The target was RlmB, the 23S rRNA (guanosine(2251)-2'-O)-methyltransferase, which methylates a ribose in the large ribosomal subunit. The site addressed by the nanobody binder combined aromatic and aliphatic side chains with polar, often basic, loop residues.

Target sequence: MQDGVLCYNRGMKTNDIVYGVHAVTEALLANTGNKLYLQEDLRGKNLEKVKELATEKKVSISWTSKKSLSEMTEGAVHQGFVLRVSEFAYSELDHILAKTRQEENPLLLILDGLTDPHNLGSILRTADATNVSGVIIPKHRAVGVTPVVAKTATGAIEHVPIARVTNLSQTLDKLKDEGFWTFGTDMNGTPCHKWNTKGKSPSSSEMKEKASLATSKNRLMR

Starting nanobody: QVQLQESGGGLVQAGGSLRLSCAASGSTSSIVIMGWYRQAPGKLRELVAAINIDGDTNYADSVKGRFTISRDNAKNTVYLQMNSLKAEDTAVYYCNALTLRNLRPYDYWGQGTQVTVSS

Computed backbone of the complex, before any changes:
């Protein structure tokens, strides 16, 4: 039985447009394409490569006049290739938490104060490679998942759930109530303290960009 | 790799006290949480108490106010002080350490120590 409604706050954004052979190819490889528009009299090797890639990625194709493509791109040089991209769909925090209840040693990464999209993309790539259960970022005063982030993450945004929250402190409290342990780290996930060190790391309380890890263990185990 | 050695278990009368110790050796700098679990016959293993790298503690509801977890950083050792013991505290107590390297958590377990509370 399926119950409940998944409430993604998608906002009322128009789809972004990318155009030109290179940008369209990059966006298709990043799995961000929604619908591909091709100029109806287009020919050549670039067309065949892009068609094959769009088919592989299950992106629908619409054949469209040059005039219409020029209108879509507001007169930019599109080369006969226009791709509508979907805005990134964030996960709800509660859905990430539900996923973690099925995992033995779930790990969440909470990022605070991160504003550089290349850094976020790199962190997401690492999170994907290490099977992090989810990444939590603030809604405000932090970078979100933009096309630059998606390019840098090289597919990780399709595997790692990412939630946006309005209040990190409240979120950390919620995680503790859900049975998670939290501790401070740098942006690479390295703890600010070491277990067998007699003192704190000198940088733990003074970092402008901070991270926290949250992990839990099942209270009852087999 | 981390090795854990429990000690301090035994037989005690109800209302009594025991102190369990767990000494960690090996690659201990990667430890982020240490704690105690217990398992009674026919039951699932359950968390008793844990302490993280920042010193924050967590306790099962059934032991709050009676048990205290602490650690000695210089000795890589955690302790479980168990006061006001009850028959239902009878179990094998296991030390656990959770390590984290490159965002990958790994569990290590001790062999367990028996705690028996006579009524």
């Amino acid at each position: 039985m399926q119950d409940g409604v998944l409430c993604y706050n998608r906002g009322m954004k128009t789809n972004d447009i990318v155009y030109g052979v290179h940008a369209v190819t990059e966006a298709l490889l990043a799995n961000t394409g929604n619908k591909l528009y091709l100029q109806e009299d287009l020919r050549g090797k670039n067309l065949e490569k892009v068609k094959e890639l769009a088919t592989e990625k299950k992106v629908s194709i619409s054949w469209t006049s040059k005039k219409s493509l020029s209108e879509m791109t507001e007169g930019a040089v599109h080369q006969g290739f226009v791709l509508r991209v979907s805005e990134f769909a964030y996960s709800e925090l509660d859905h990430i938490l539900a996923k973690t209840r099925q995992e033995e040693n779930p790990l969440l990464l909470i990022l605070d104060g991160l504003t550089d999209p290349h850094n976020l993309g790199s962190i997401l790539r690492t999170a994907d490679a290490t099977n992090v259960s989810g990444v939590i970022i603030p809604k405000h005063r932090a970078v979100g998942v933009t096309p630059v982030v998606a390019k840098t993450a090289t597919g990780a945004i399709e595997h790692v759930p990412i939630a946006r929250v309005t209040n990190l402190s409240q979120t950390l409290d919620k995680l503790k109530d859900e049975g998670f342990w939290t501790f401070g780290t740098d942006m690479n996930g390295t703890p600010c303290h070491k277990w067998n060190t007699k003192g704190k790391s000198p940088s733990s309380s003074e970092m402008k960009e901070k991270a926290s890890l949250a992990t839990s263990k099942n209270r009852l185990m087999r | 790799q981390v090795q854990l050695q429990e000690s301090g278990g035994g037989l005690v009368q109800a209302g009594g006290s025991l102190r369990l110790s767990c000494a960690a050796s090996g690659s201990t700098s990667s430890i982020v949480i240490m704690g105690w679990y217990r398992q009674a016959p026919g039951k699932l293993r359950e968390l008793v108490a844990a302490i993280n790298i920042d010193g924050d503690t967590n306790y099962a509801d059934s032991v709050k106010g009676r048990f205290t977890i602490s650690r000695d950083n210089a000795k890589n050792t955690v302790y479980l002080q168990m006061n006001s013991l009850k028959a239902e505290d009878t179990a094998v107590y296991y030390c656990n350490a959770l390590t984290l390297r490159n965002l990958r958590p790994y569990d290590y377990w001790g062999q367990g120590t028996q705690v028996t509370v006579s009524s």

Residues are numbered sequentially along each chain, not by an antibody scheme. At the start, the binder's CDR1 and CDR2 loops lay against target Trp181, Phe183 and Trp195, its CDR3 reached target Leu107 and Leu213, and its framework met the target's C-terminal tail. All structures and outcomes here came from computed predictions of the interface, not from binding measurements.

## Candidate 1: Asp56Met

Asp56Met, in CDR2, ranked worse than the starting design and was dropped. The aspartate had only grazed target Trp181 and Thr182. With methionine, the binder could not be placed reliably, so no contacts were available to explain the decline.

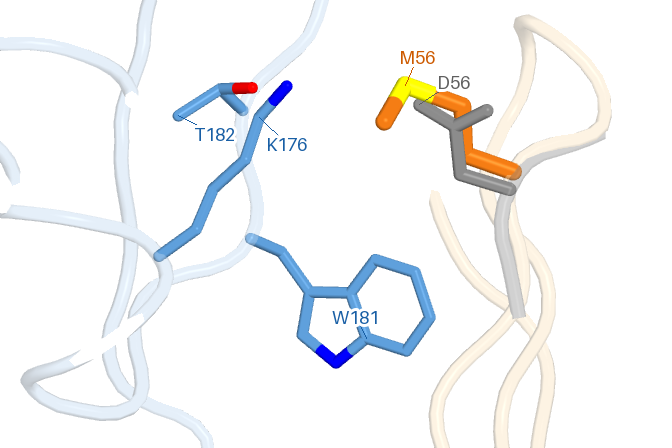
Asp56Met is shown with the old side chain in gray, the new one in orange, and target Lys176, Trp181 and Thr182 in blue. Dashes in these pictures mark polar contacts in a single prediction; the discussion ignores those that don't recur across predictions.

## Candidate 2: Thr28Tyr

The CDR1 edit Thr28Tyr was predicted to be harmless but brought no gain. Threonine had brushed target Trp195 and Asn196, whereas the larger tyrosine rested against Asn196. Covering this polar loop residue apparently added little, and threonine stayed.

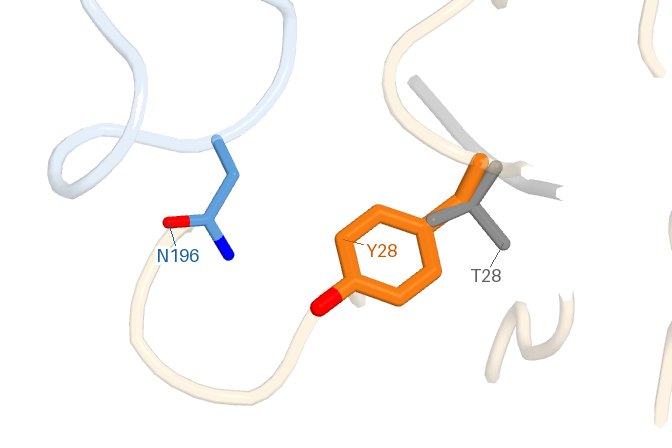
Thr28Tyr is shown beside target Asn196.

## Candidate 3: Asp56Glu

With Asp56Glu, the nanobody outperformed the starting design in silico and became the best design so far. Glutamate kept the negative charge and, with one more methylene, packed against target Trp181, which aspartate had hardly reached. Since methionine had fared poorly, the benefit probably depended on combining reach with an acidic end.

Other contacts were redistributed. Binder Ser29 met target Lys194, and binder Ile33 and Asn52 replaced Asp54 and Leu100 against target Phe183. Binder Asn52 also lost its hydrogen bond to the backbone of target Thr182.

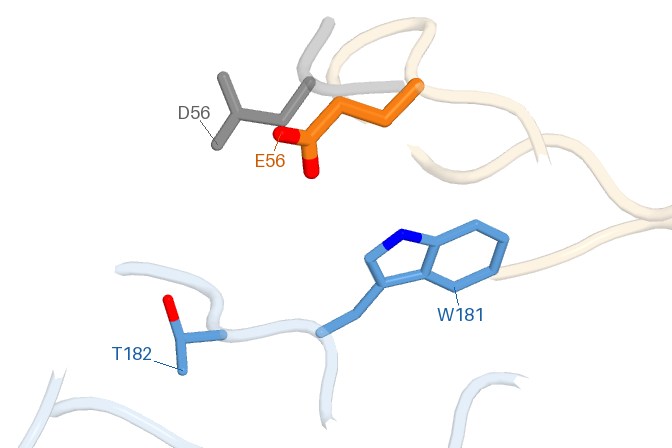
Asp56Glu is shown with target Trp181 and Thr182.

## Candidate 4: Pro105Gln

Pro105Gln, in CDR3, gave a better predicted binder and was carried forward. In the preceding design, proline had made only glancing contact with target Leu107. Glutamine packed against that leucine and formed hydrogen bonds to target Thr215 and the backbone of target Asn105. Its methylenes and terminal amide seemed well matched to a spot where nonpolar surface bordered polar groups.

Binder Tyr37 and Trp109 meanwhile moved from target Met221 to Leu220, and binder Leu100 lost contact with target Leu107.

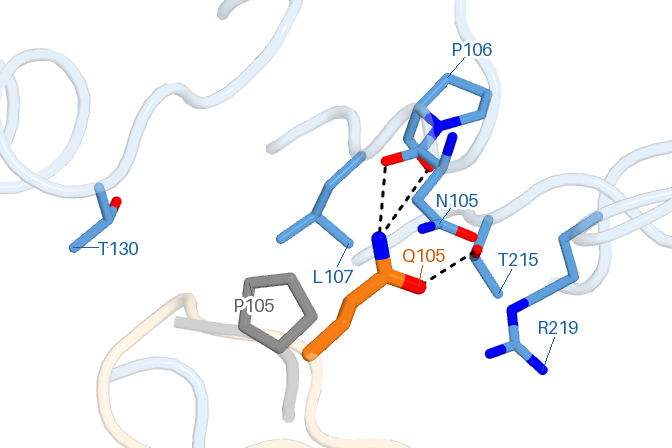
Pro105Gln is shown among target residues including Asn105, Leu107 and Thr215.

## Candidate 5: Glu56Ile and Arg104Met

Together, Glu56Ile in CDR2 and Arg104Met in CDR3 ranked far worse than the best design so far, and neither was kept. Isoleucine gave up most of glutamate's contact with target Trp181, while methionine lay against target Thr130 as arginine had.

Binder Val32 and Ile33 lost their respective contacts with target Pro191 and Phe183, and binder Tyr37 lost a hydrogen bond to the backbone of target Arg219. Gains elsewhere, including a backbone hydrogen bond between binder Arg45 and target Met221, did not compensate. The result fitted a preference for an acid at position 56, but two charges were removed at once and neither edit could be blamed alone.

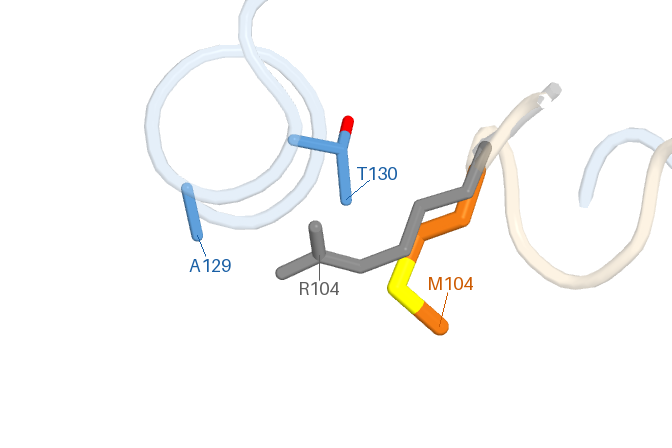
Arg104Met is shown with target Ala129 and Thr130.

## Candidate 6: Asp54Asn and Asp107Pro

Pairing Asp54Asn in CDR2 with Asp107Pro in CDR3 was predicted to be helpful, and both entered the best design so far. Yet both positions lost contacts. Binder Asp54 had hydrogen-bonded to target His193, whereas asparagine only skimmed that residue, Thr182 and Phe183. Binder Asp107 had formed a salt bridge with target Arg219 and touched Leu220, whereas proline had no lasting partner. Binder Tyr37 and Trp109 also left target Leu220.

The gains lay elsewhere in CDR2, where Ala50 packed against target Trp181 and Asn58 hydrogen-bonded to target Asn218 and the backbone of Lys217. Better seating of this region may have outweighed the losses, although the two edits' contributions could not be separated.

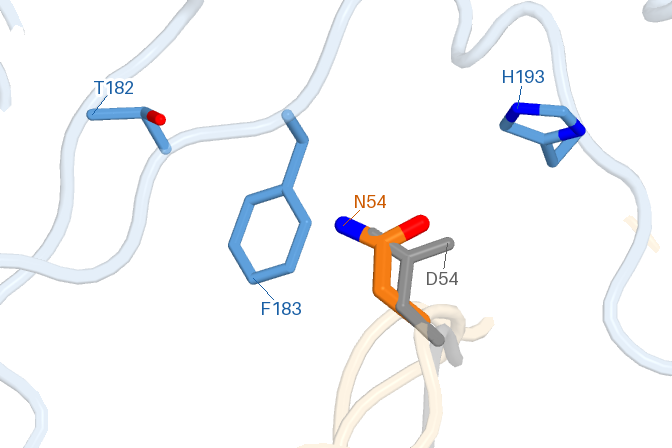
Asp54Asn is shown with target Thr182, Phe183 and His193.

## Candidate 7: Ile31Val

Ile31Val, in CDR1, ranked about level with the best design so far and was not adopted. Both branched side chains lay against target Trp195, suggesting that isoleucine's extra carbon was dispensable. A new contact between binder Leu100 and target Pro191 brought no evident advantage.

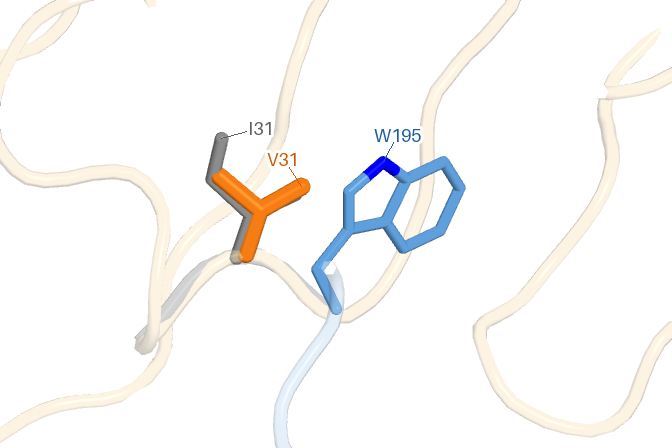
Ile31Val is shown beside target Trp195.

## Candidate 8: Ile53Leu

The CDR2 edit Ile53Leu was neutral in silico, so isoleucine remained. Leucine preserved the packing against target Phe183, His193 and Trp195, though not Lys194. This largely aromatic patch appeared to accept either branching pattern.

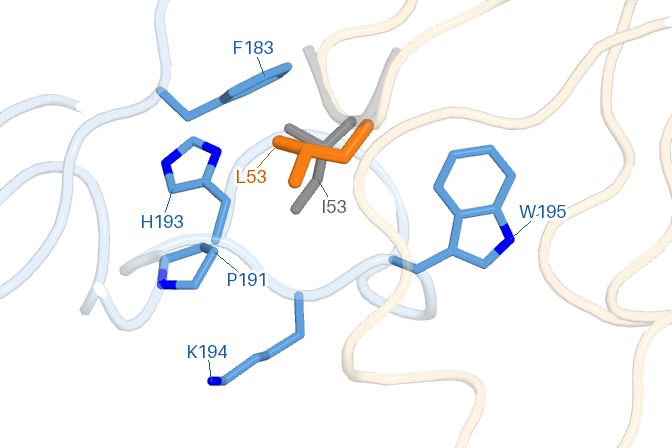
Ile53Leu is shown with target Phe183, Pro191, His193, Lys194 and Trp195.

## Candidate 9: Ser30Asp

Ser30Asp, in CDR1, made neither a better nor a poorer predicted binder and was set aside. Serine had no consistent partner, while aspartate formed a salt bridge with target Lys194. Binder Ser29, however, lost its contact with that lysine. This exchange, or the cost of stripping water from the charges, may have cancelled the benefit.

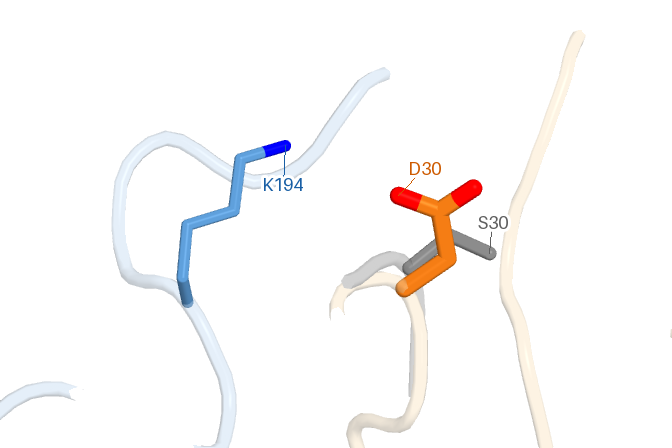
Ser30Asp is shown beside target Lys194.

## Candidate 10: Gln105Pro

The reversion Gln105Pro underperformed in silico, and glutamine was retained. Proline packed against target Leu107 and Leu109, and its backbone hydrogen-bonded to target Thr130, but glutamine's bonds to target Asn105 and Thr215 were gone.

The binder also shifted on the target. CDR3 gained contacts, including Leu103 with target Ile123 and Met187, while CDR1 lost contacts with target Pro191, Lys194 and Trp195. Glutamine had thus been favored over proline in two backgrounds, plausibly because its amide helped position the binder.

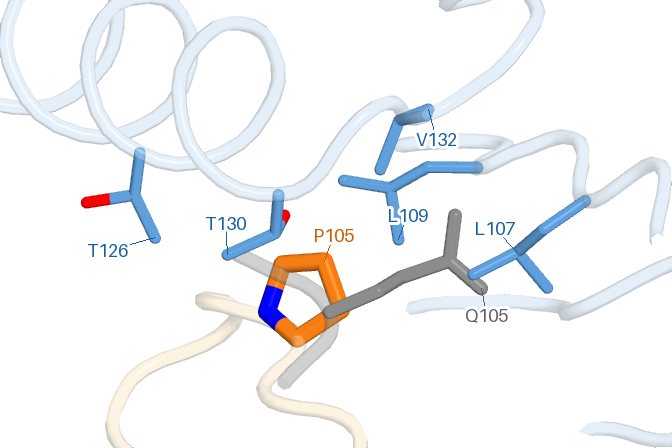
Gln105Pro is shown with the old binder laid onto the new pose, near target Leu107, Leu109, Thr126, Thr130 and Val132.

## Candidate 11: Ile53Tyr

Ile53Tyr left the ranking essentially unchanged and was not carried forward. Like leucine, tyrosine kept the contacts with target Phe183, His193 and Trp195 but not Lys194, and binder Leu100 additionally reached target Phe183. The patch seemed to have room for a ring without rewarding one.

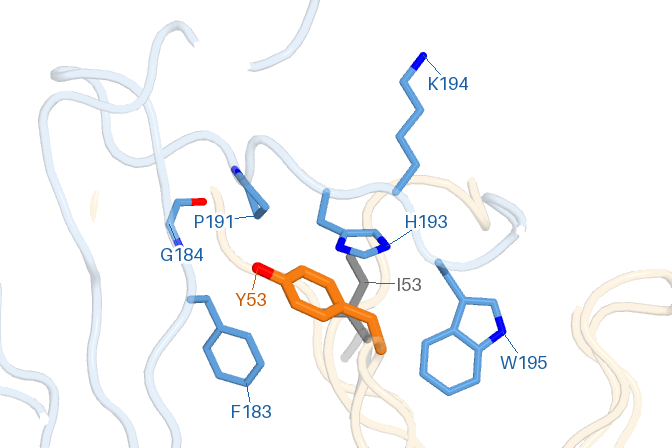
Ile53Tyr is shown among target residues including Phe183, His193 and Trp195.

## Candidate 12: Pro107Leu

A poorer predicted binder resulted from Pro107Leu, so proline stayed. Neither residue held a stable contact with the target, which pointed to an indirect effect. Binder Gln105 lost its hydrogen bond to target Thr215, although binder Asn102 gained hydrogen bonds to target Thr190 and binder Leu103 packed against target Thr130. Proline's restricted backbone may have held CDR3 in a more suitable shape.

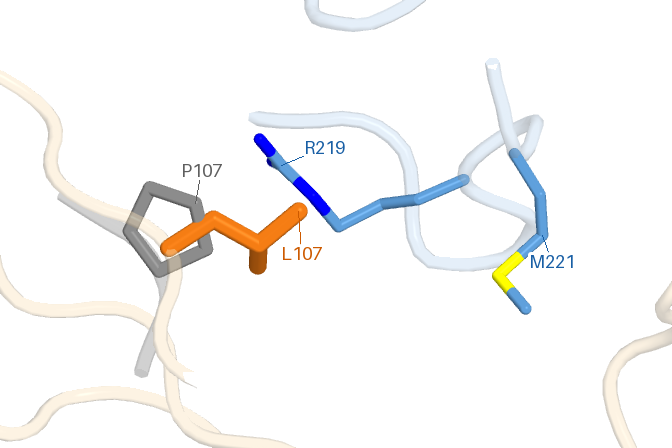
Pro107Leu is shown with target Arg219 and Met221.

## Candidate 13: Leu98Arg

Leu98Arg, in CDR3, was predicted to be harmful and was discarded. Leucine had rested against target Arg219. Arginine instead touched target Met221 and hydrogen-bonded to target Thr215 and the backbone of Ser216, while binder Leu100 regained target Leu107. Placing a positive charge near target Lys217 and Arg219 may have cost more than these contacts returned.

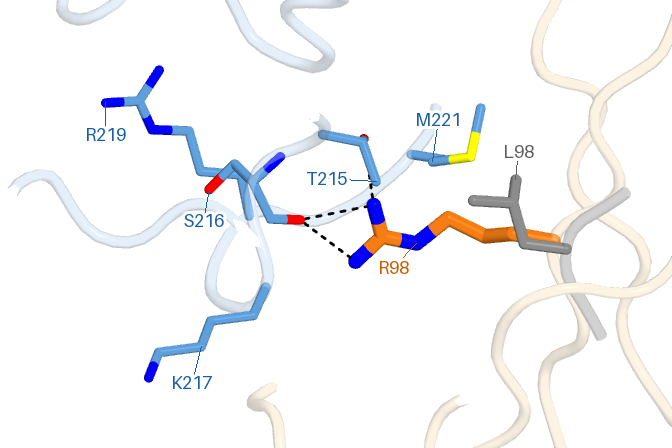
Leu98Arg is shown with target Thr215, Ser216, Lys217, Arg219 and Met221.

## Candidate 14: Leu100Ile

The CDR3 edit Leu100Ile ranked on a par with the best design so far and was not kept. Either isomer packed against target Leu213. Binder Asn54 gained a hydrogen bond to the backbone of target Thr182 and binder Leu103 lost contact with target Leu213, changes that may have balanced.

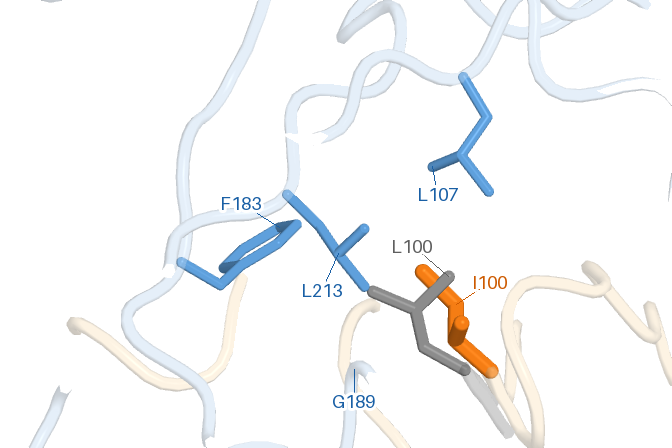
Leu100Ile is shown with target Leu107, Phe183, Gly189 and Leu213.

## The resulting design and the target's preferences

The best design overall was candidate 6, which carried Asp54Asn, Asp56Glu, Pro105Gln and Asp107Pro. It ranked far better than the start, and its interface was predicted with confidence.

Final nanobody: QVQLQESGGGLVQAGGSLRLSCAASGSTSSIVIMGWYRQAPGKLRELVAAININGETNYADSVKGRFTISRDNAKNTVYLQMNSLKAEDTAVYYCNALTLRNLRQYPYWGQGTQVTVSS

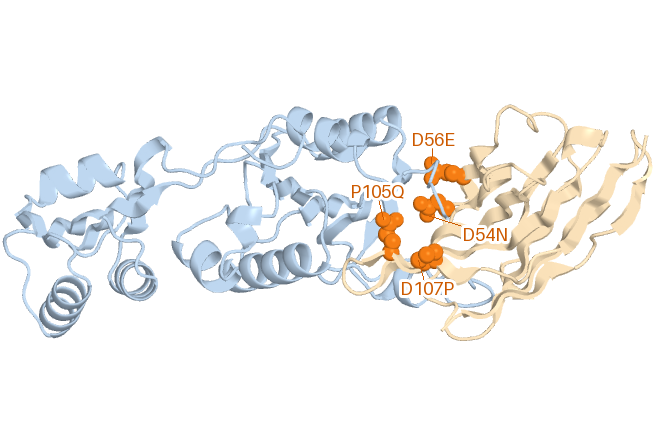
The final complex is shown with the target in pale blue, the binder in pale orange and the side chains that differ from the start as orange spheres.

The predictions favored a binder that covered two hydrophobic regions. Binder Ile31, Val32, Ile33, Met34, Ala50 and Ile53 lay across target Trp181, Phe183 and Trp195, while binder Leu100 and Leu103 covered the patch around target Leu109, Val132 and Leu213. Valine at binder position 31, leucine or tyrosine at 53 and isoleucine at 100 were tolerated without benefit.

Around this core, the predictions favored glutamate at 56 to reach target Trp181, and glutamine at 105 to combine packing with hydrogen bonds. They also favored Asn54 together with Pro107, a pairing accompanied by hydrogen bonds from binder Asn58 to the target's tail. They disfavored methionine at 56, isoleucine there combined with methionine at 104, proline at 105, leucine at 107, and arginine in place of Leu98 beside the basic tail.